Q: The target is a bacterial surface-adhesin protein E-like domain-containing protein.

Target sequence: MKTILFSILLLFSINGVAHNWKKVAKNKDGSSFYIDGDNMKKHNRLVYFWELSDFLEPLSGGVNSAISKYKVDCTEEKQTHLNLTFYSQSMSKGRILYEFSPNKIEYPKPKEIGYIVMKFACDNAR

Starting nanobody, numbered sequentially along the chain: QVQLVESGGGLVQAEGSLRLSCLVSGDTSHVYETGWYRQAPGKQREFVARILVFGTAYYADSVRGRFTISKDNSKKTLYLQMGSLQPEDTAVYYCRLGQRGVYWGQGTQVTVSS

A model of the two together, with the target as the first chain:
């Protein structure tokens, strides 16, 4: 009986975070952009979040969606693109086609898709 | 927003050359791919050439060896150098950018006379 309880607890620890994609923007080509509503983490003035890009027209090589991880200083409106993963199907389904760490610092401007997503994260992170 | 403006099309005789340009304006962050496509009358738009985020260029079989794609990041311009042109290369040529979504230019007409 004690071994069964330990195994159940371990299964809870192994299962990763389920993404809860909330749509926050759509661009002119019909692609949609989501933020993971369950994983916006605020640490002092920095917010960490994930963005899902769901492409209506796939990128070359069969890329139908992408997940980006960002950290943002909401006071300076300065964000760093920490990770980018390309997926073979819509909504991060299928196989990972490519993954890399751009580590690029950006200053999204109002009315850009990136600003809309960043502002949502900054306004809603706890 | 991103805008793409093609130029450099025109009428050229067979075996001639043209260089197309595509000026990219607006937000150029997160560019994952840039490329050229073409559409001949009554046909579907088809791939011509692309450069992926890692810098490798890819070509359709029908243009390999005759066309060269390149880009100048400082001028935000994508180029297509077209050589040994044939009448079957006649089409509207479109610039395409893959970023947060896909963007198309309005196209530039290339007409190759025999």
């Amino acid at each position: 009986m004690k071994t069964i309880l330990f195994s159940i607890l371990l299964l809870f620890s192994i299962n990763g975070v389920a993404h809860n994609w909330k749509k926050v923007a759509k661009n002119k080509d019909g692609s949609s952009f989501y933020i993971d509503g369950d994983n916006m983490k605020k640490h002092n003035r920095l917010v960490y979040f994930w963005e899902l890009s769901d492409f209506l027209e796939p990128l070359s090589g069969g890329v139908n969606s992408a997940i980006s991880k960002y950290k943002v200083d909401c006071t300076e409106e300065k964000q760093t693109h920490l990770n980018l993963t390309f997926y073979s199907q819509s909504m991060s389904k299928g196989r990972i086609l490519y993954e890399f760490s751009p580590n690029k610092i950006e200053y999204p401007k109002p009315k850009e898709i990136g600003y809309i997503v960043m502002k949502f994260a900054c306004d809603n992170a706890r | 927003q991103v805008q793409l403006v093609e130029s450099g099309g025109g009428l050229v005789q067979a075996e001639g050359s043209l260089r197309l340009s595509c000026l990219v304006s607006g937000d150029t962050s997160h560019v994952y791919e840039t490329g050229w496509y073409r559409q001949a009358p009554g046909k579907q738009r088809e791939f011509v050439a692309r450069i992926l985020v890692f810098g490798t260029a890819y070509y359709a079989d029908s243009v390999r060896g005759r066309f060269t794609i390149s880009k100048d990041n400082s001028k935000k311009t994508l180029y297509l150098q077209m050589g040994s042109l044939q009448p079957e290369d006649t089409a509207v040529y479109y610039c395409r950018l893959g970023q947060r979504g896909v963007y198309w230019g309005q196209g530039t007409q290339v007409t190759v006379s025999s």

All structures and binding outcomes here are computed, not measured.

What does R96H do in CDR3?

A: The binder's Arg96 forms a salt bridge with the target's Glu57 and hydrogen-bonds to its Pro58 backbone. Predicted binding is weaker, with no reliable pose. Histidine, shorter and mostly neutral, probably cannot sustain the charge pairing.

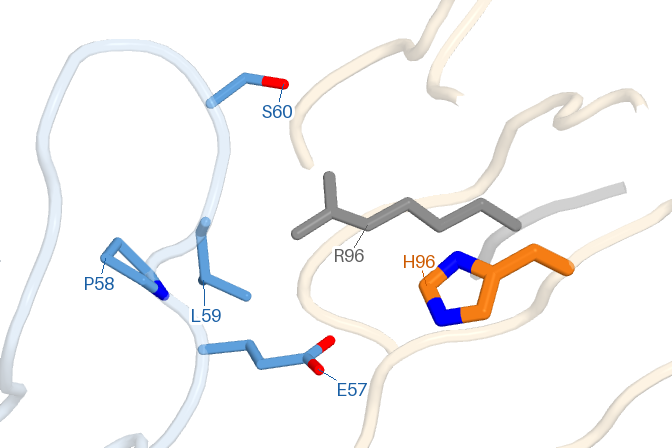
R96H near the target's Glu57 and Pro58, with the old side chain gray, the new one orange and target residues blue. Each close-up shows one of several predicted models, with close polar atoms joined by dashes; the text goes by what most predictions agree on, which may be fewer bonds.

Q: What about Y32S+R100F?

A: In CDR1, Tyr32 rests on the target's Leu59, Leu84 and Phe86. In CDR3, Arg100 pairs with the target's Glu51, hydrogen-bonds to Tyr70 and Asn27, and touches Phe33 and Ile113. The pair comes out behind in the prediction, its placement uncertain. Lost hydrophobic bulk or lost charge could be responsible.

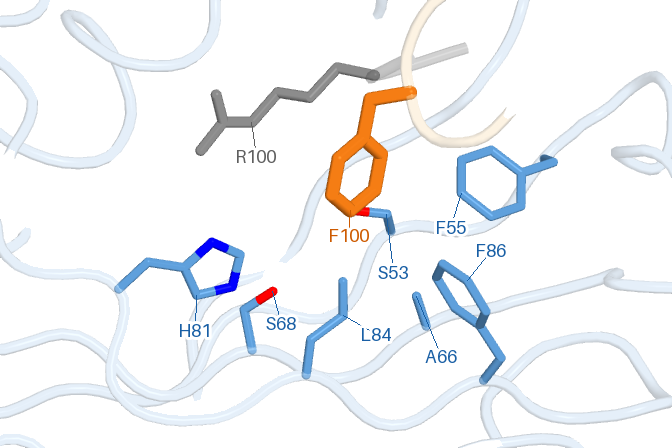
R100F, shown with target residues including Phe55, His81 and Phe86.

Q: And G101N in CDR3?

A: Gly101 only grazes the target around Asn27 and Phe33. The modelled interaction gets stronger, making this the running best. Asn101 meets the target's Glu112 and the pose shifts: the binder's Tyr32 and Gln99 gain hydrogen bonds, while its His30 loses some. The benefit may come from this wider resettling.

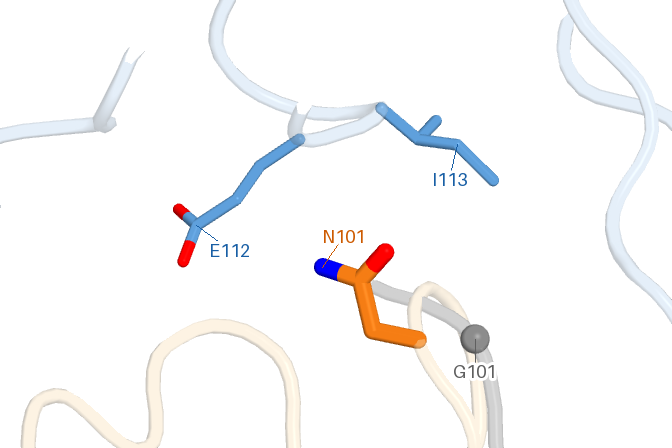
G101N near the target's Glu112 and Ile113, with the old binder overlaid on the new pose.

Q: How does Y32S fare alone?

A: Tyr32 now lies against the target's Phe55, Leu84 and Phe86 and hydrogen-bonds to its Ser68. Predicted binding is much weaker, and no dependable pose emerges. Serine is probably too small and polar to cover this hydrophobic patch.

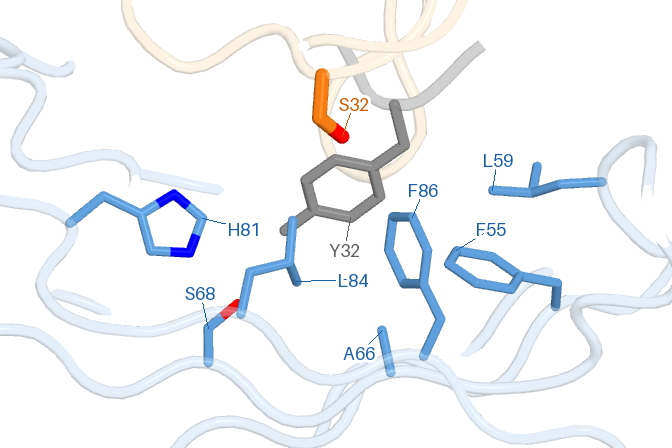
Y32S by the target's Phe55, Ser68, Leu84 and Phe86.

Q: What happens with L52Y in CDR2?

A: Leu52 touches the target's Leu59. The variant falls far behind in the prediction, without a credible pose. A broad, rigid ring may not fit where leucine does.

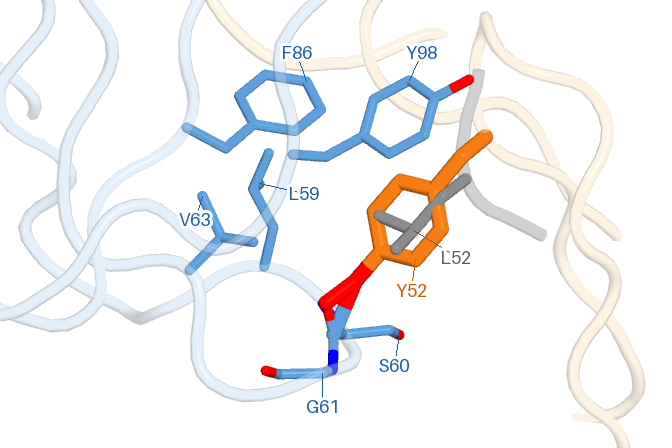
L52Y near the target's Leu59, Phe86 and Tyr98.

Q: And E33D in CDR1?

A: Glu33 contacts the target's Leu59 and hydrogen-bonds to the side chain and backbone of its Ser60. The modelled interaction gets weaker. Asp33 keeps the Leu59 contact but loses both bonds, and the binder's Arg50 also releases Ser60. The charge is unchanged, so the shorter reach is the likely cause.

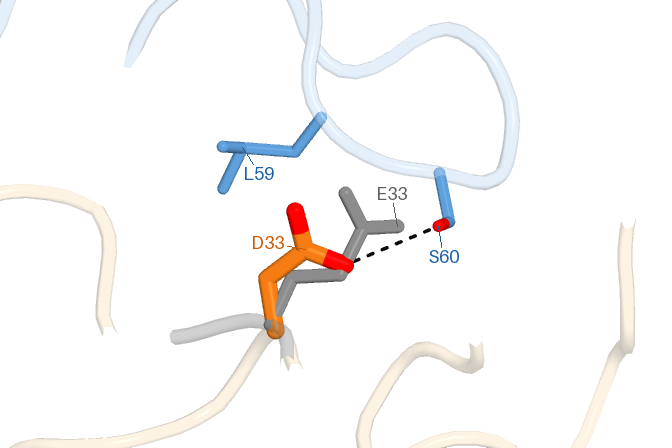
E33D beside the target's Leu59 and Ser60.

Q: What comes of S29A+L52I+F54S?

A: Ser29 in CDR1 touches the target's Glu106, Leu52 its Leu59, and Phe54 in CDR2 its Phe86, Tyr98 and Phe100. Predicted binding is weaker. Ala29 keeps its contact, Ile52 moves to the target's Ser60, and Ser54 retains only Tyr98. Reduced hydrophobic packing is plausible, though no substitution is isolated.

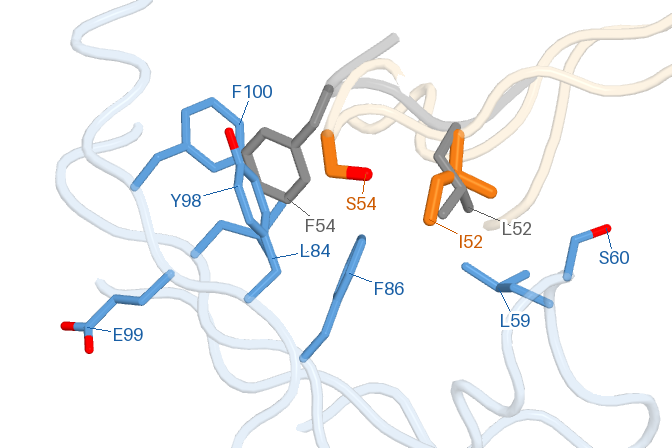
F54S and L52I near the target's Leu59, Ser60, Phe86 and Tyr98.

Q: What does L52K do?

A: Leu52 still sits against the target's Leu59. With lysine, the modelled interaction gets much weaker and the pose is unreliable. Placing a charge on this nonpolar surface is probably costly.

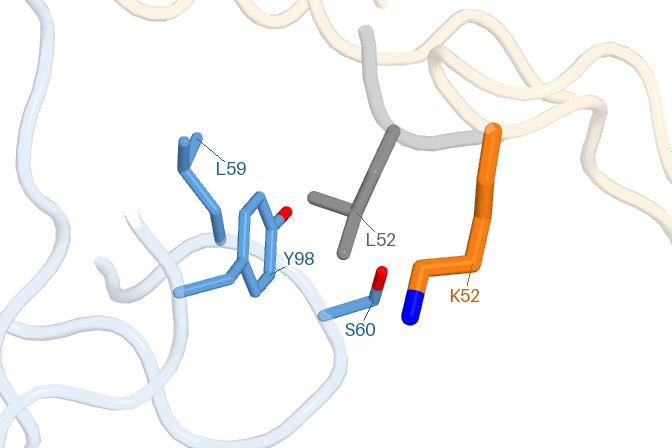
L52K near the target's Leu59, Ser60 and Tyr98.

Q: How about R100H+N101G?

A: Arg100 bonds with the target's Glu51, Tyr70 and Asn27 and lies against its Phe33, Ile113 and Gly114, while Asn101 touches its Glu112. This pair comes out far behind in the prediction, with no trustworthy placement. It undoes the helpful G101N and removes a salt bridge, and either could contribute.

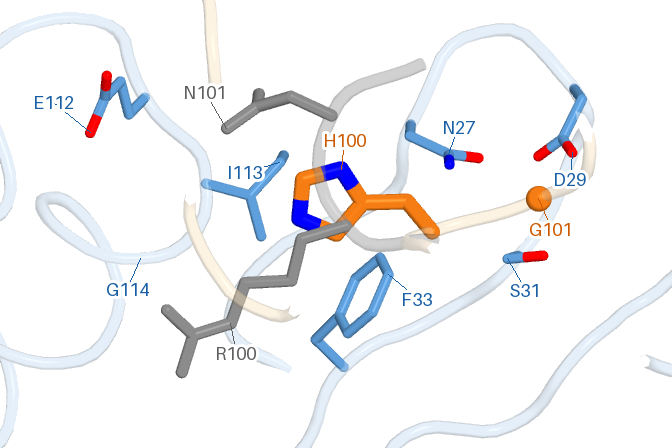
R100H and N101G near the target's Asn27, Phe33 and Glu112.

Q: And Y32L+F54E+V102I?

A: Tyr32 covers the target's Phe55, Leu84 and Phe86, and Phe54 its Phe86, Tyr98 and Phe100. Val102 in CDR3 brushes the target's Asn27 and Asp29. Predicted binding is stronger, and all three substitutions join the running best.

Leu32 contacts the target's Phe55, Leu59 and Leu84, Glu54 keeps Tyr98 and Phe100, and Ile102 reaches Asp29. The binder's Asp27 also gains a salt bridge with the target's Lys109. Credit cannot be divided, but position 32 seems to need hydrophobic bulk rather than a ring.

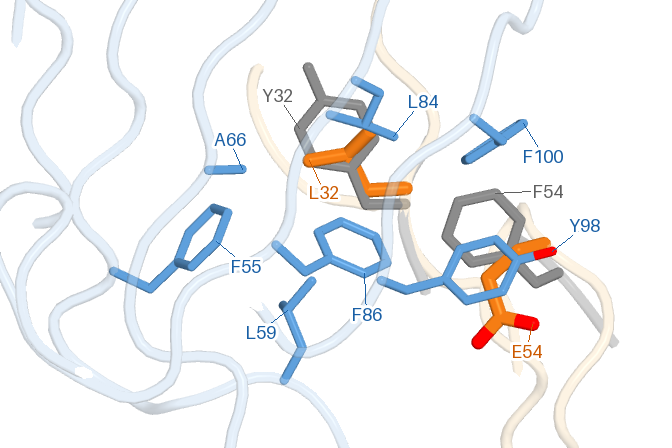
Y32L and F54E near the target's Phe55, Leu59, Tyr98 and Phe100.

Q: What follows from T28I+Y58F+Q99L?

A: Thr28 in CDR1 hydrogen-bonds to the target's Lys104, and Tyr58 in CDR2 rests on its Ser60 and Gly61. Gln99 in CDR3 touches the target's Phe55 and Leu59, with a backbone bond to Asn27. Predicted binding is far weaker, leaving no convincing pose. All three substitutions remove polar groups, but which matters is unclear.

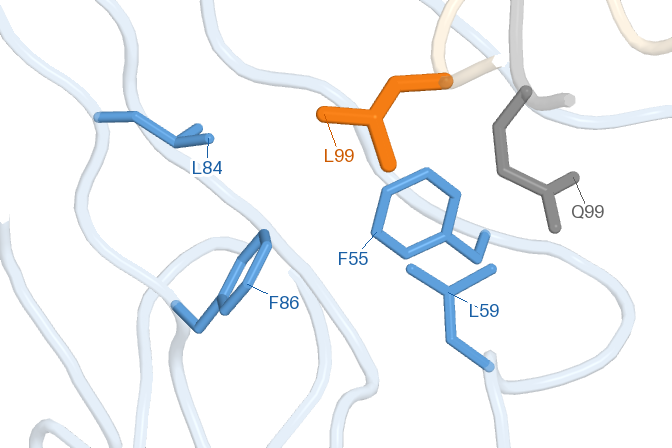
Q99L near the target's Phe55, Leu59, Leu84 and Phe86.

Q: And H30N+T56G+G98V?

A: His30 in CDR1 hydrogen-bonds to the target's Ser53 and, through backbone, its Glu106. Thr56 in CDR2 and Gly98 in CDR3 make no lasting contact. The trio comes out ahead in the prediction and becomes the running best.

Asn30 bonds to the target's Tyr70, Val98 skims its Leu59, and Gly56 stays clear. The binder's Leu52 gains the target's Phe86, yet two salt bridges disappear, so the contacts do not clearly explain the gain.

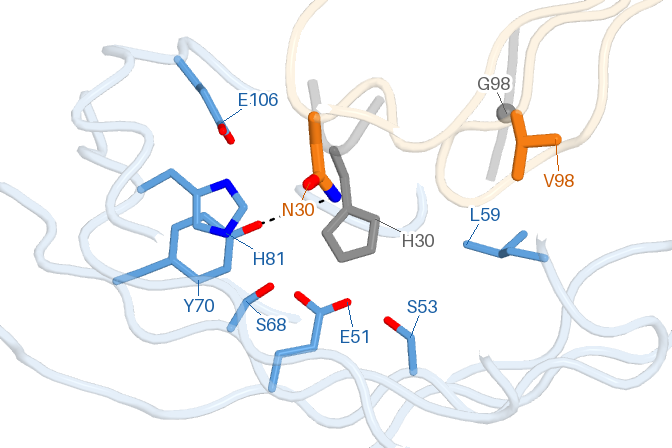
H30N and G98V near the target's Ser53, Leu59, Tyr70 and Glu106.

Q: What about N30G+L52A+E54G?

A: Asn30 bonds to the target's Tyr70, Leu52 meets its Leu59 and Phe86, and Glu54 lies on its Tyr98 and Phe100. The modelled interaction gets much weaker. Neither glycine holds a contact, and Ala52 only grazes the target's Ser60. Trimming three side chains probably removes too much contact surface.

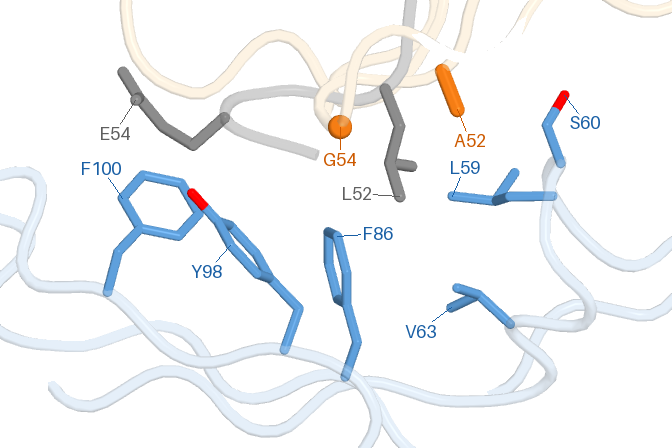
L52A and E54G near the target's Leu59, Phe86, Tyr98 and Phe100.

Q: How does G55V+Y58F fare in CDR2?

A: Gly55 has no consistent contact, while Tyr58 rests on the target's Ser60 and Gly61. Predicted binding is stronger, and both substitutions enter the running best. Val55 reaches the target's Tyr98 and Phe100, and Phe58 keeps tyrosine's contacts, though the binder's Val53 leaves Phe100. Valine's packing may help, but it is not tested alone.

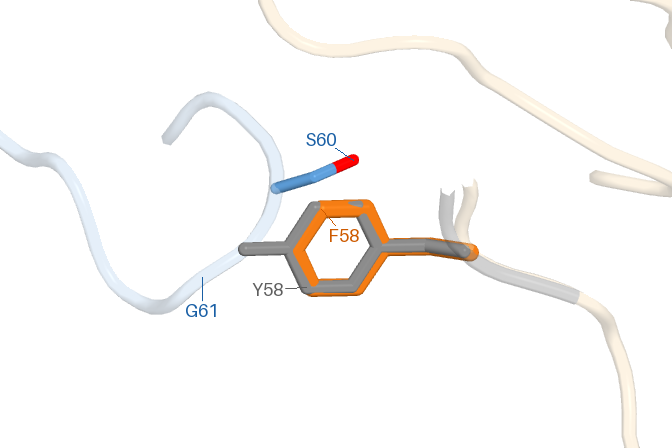
Y58F beside the target's Ser60 and Gly61.

Q: And R100H by itself?

A: Arg100 still pairs with the target's Glu51, bonds to Tyr70 and Asn27, and touches Phe33, Ile113 and Gly114. Predicted binding is about the same, and the running best keeps arginine. His100 loses the Tyr70 bond but preserves the packing and hydrogen-bonds to Glu51. The salt bridge therefore seems replaceable, at least in this design.

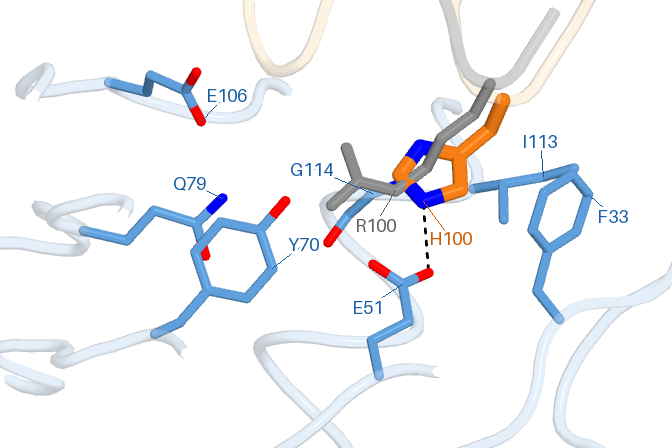
R100H among the target's Phe33, Glu51, Tyr70 and Ile113.

Q: What does S29T+L52R+F58Y do?

A: Ser29 touches the target's Glu106, Leu52 its Leu59, Ser60, Phe86 and Tyr98, and Phe58 its Ser60 and Gly61. The variant lands far behind in the prediction, with its pose in doubt. Arginine is the likeliest cause, by analogy with L52K, though the other substitutions may contribute.

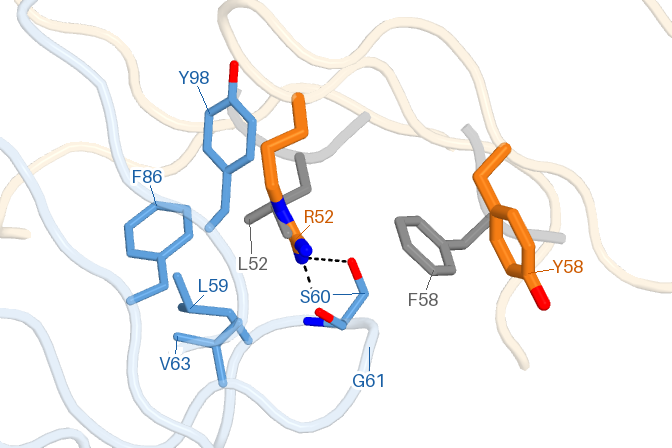
L52R and F58Y near the target's Leu59, Ser60, Gly61 and Phe86.

Q: Which design is best overall?

A: The one carrying H30N+Y32L+F54E+G55V+T56G+Y58F+G98V+G101N+V102I. Its predicted binding is far stronger than the starting nanobody's, and its modelled interface is well defined.

Final sequence: QVQLVESGGGLVQAEGSLRLSCLVSGDTSNVLETGWYRQAPGKQREFVARILVEVGAFYADSVRGRFTISKDNSKKTLYLQMGSLQPEDTAVYYCRLVQRNIYWGQGTQVTVSS

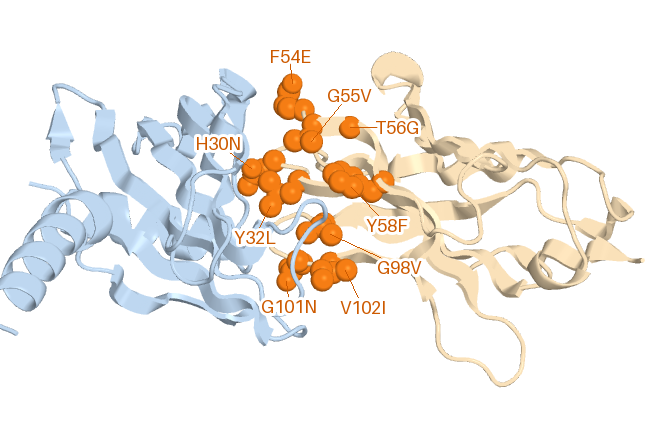
The final complex, with the target pale blue, the binder pale orange and side chains that differ from the start as orange spheres.

Q: What does this target want from a binder?

A: The predictions favor hydrophobic cover for the target's Phe55, Leu59, Phe86, Tyr98 and Phe100, supplied by the binder's Leu32, Leu52, Val53 and Val55. Leucine at 52 looks especially important, since every variant replacing it falls behind.

Around that patch, they favor polar side chains with enough reach: the binder's Glu33 and Arg50 for the target's Ser60, and its Arg96 for the target's Glu57. Binder position 100 takes arginine or, in the later design, histidine, both of which pack and engage the target's Glu51. Asparagine is preferred to glycine at 101, and the binder's Asn30 bonds to the target's Tyr70 and His81, though its own contribution is unresolved.

The predictions argue against serine at 32, aspartate at 33, histidine at 96, a charge or bulky ring at 52, and stripping several contacting side chains at once.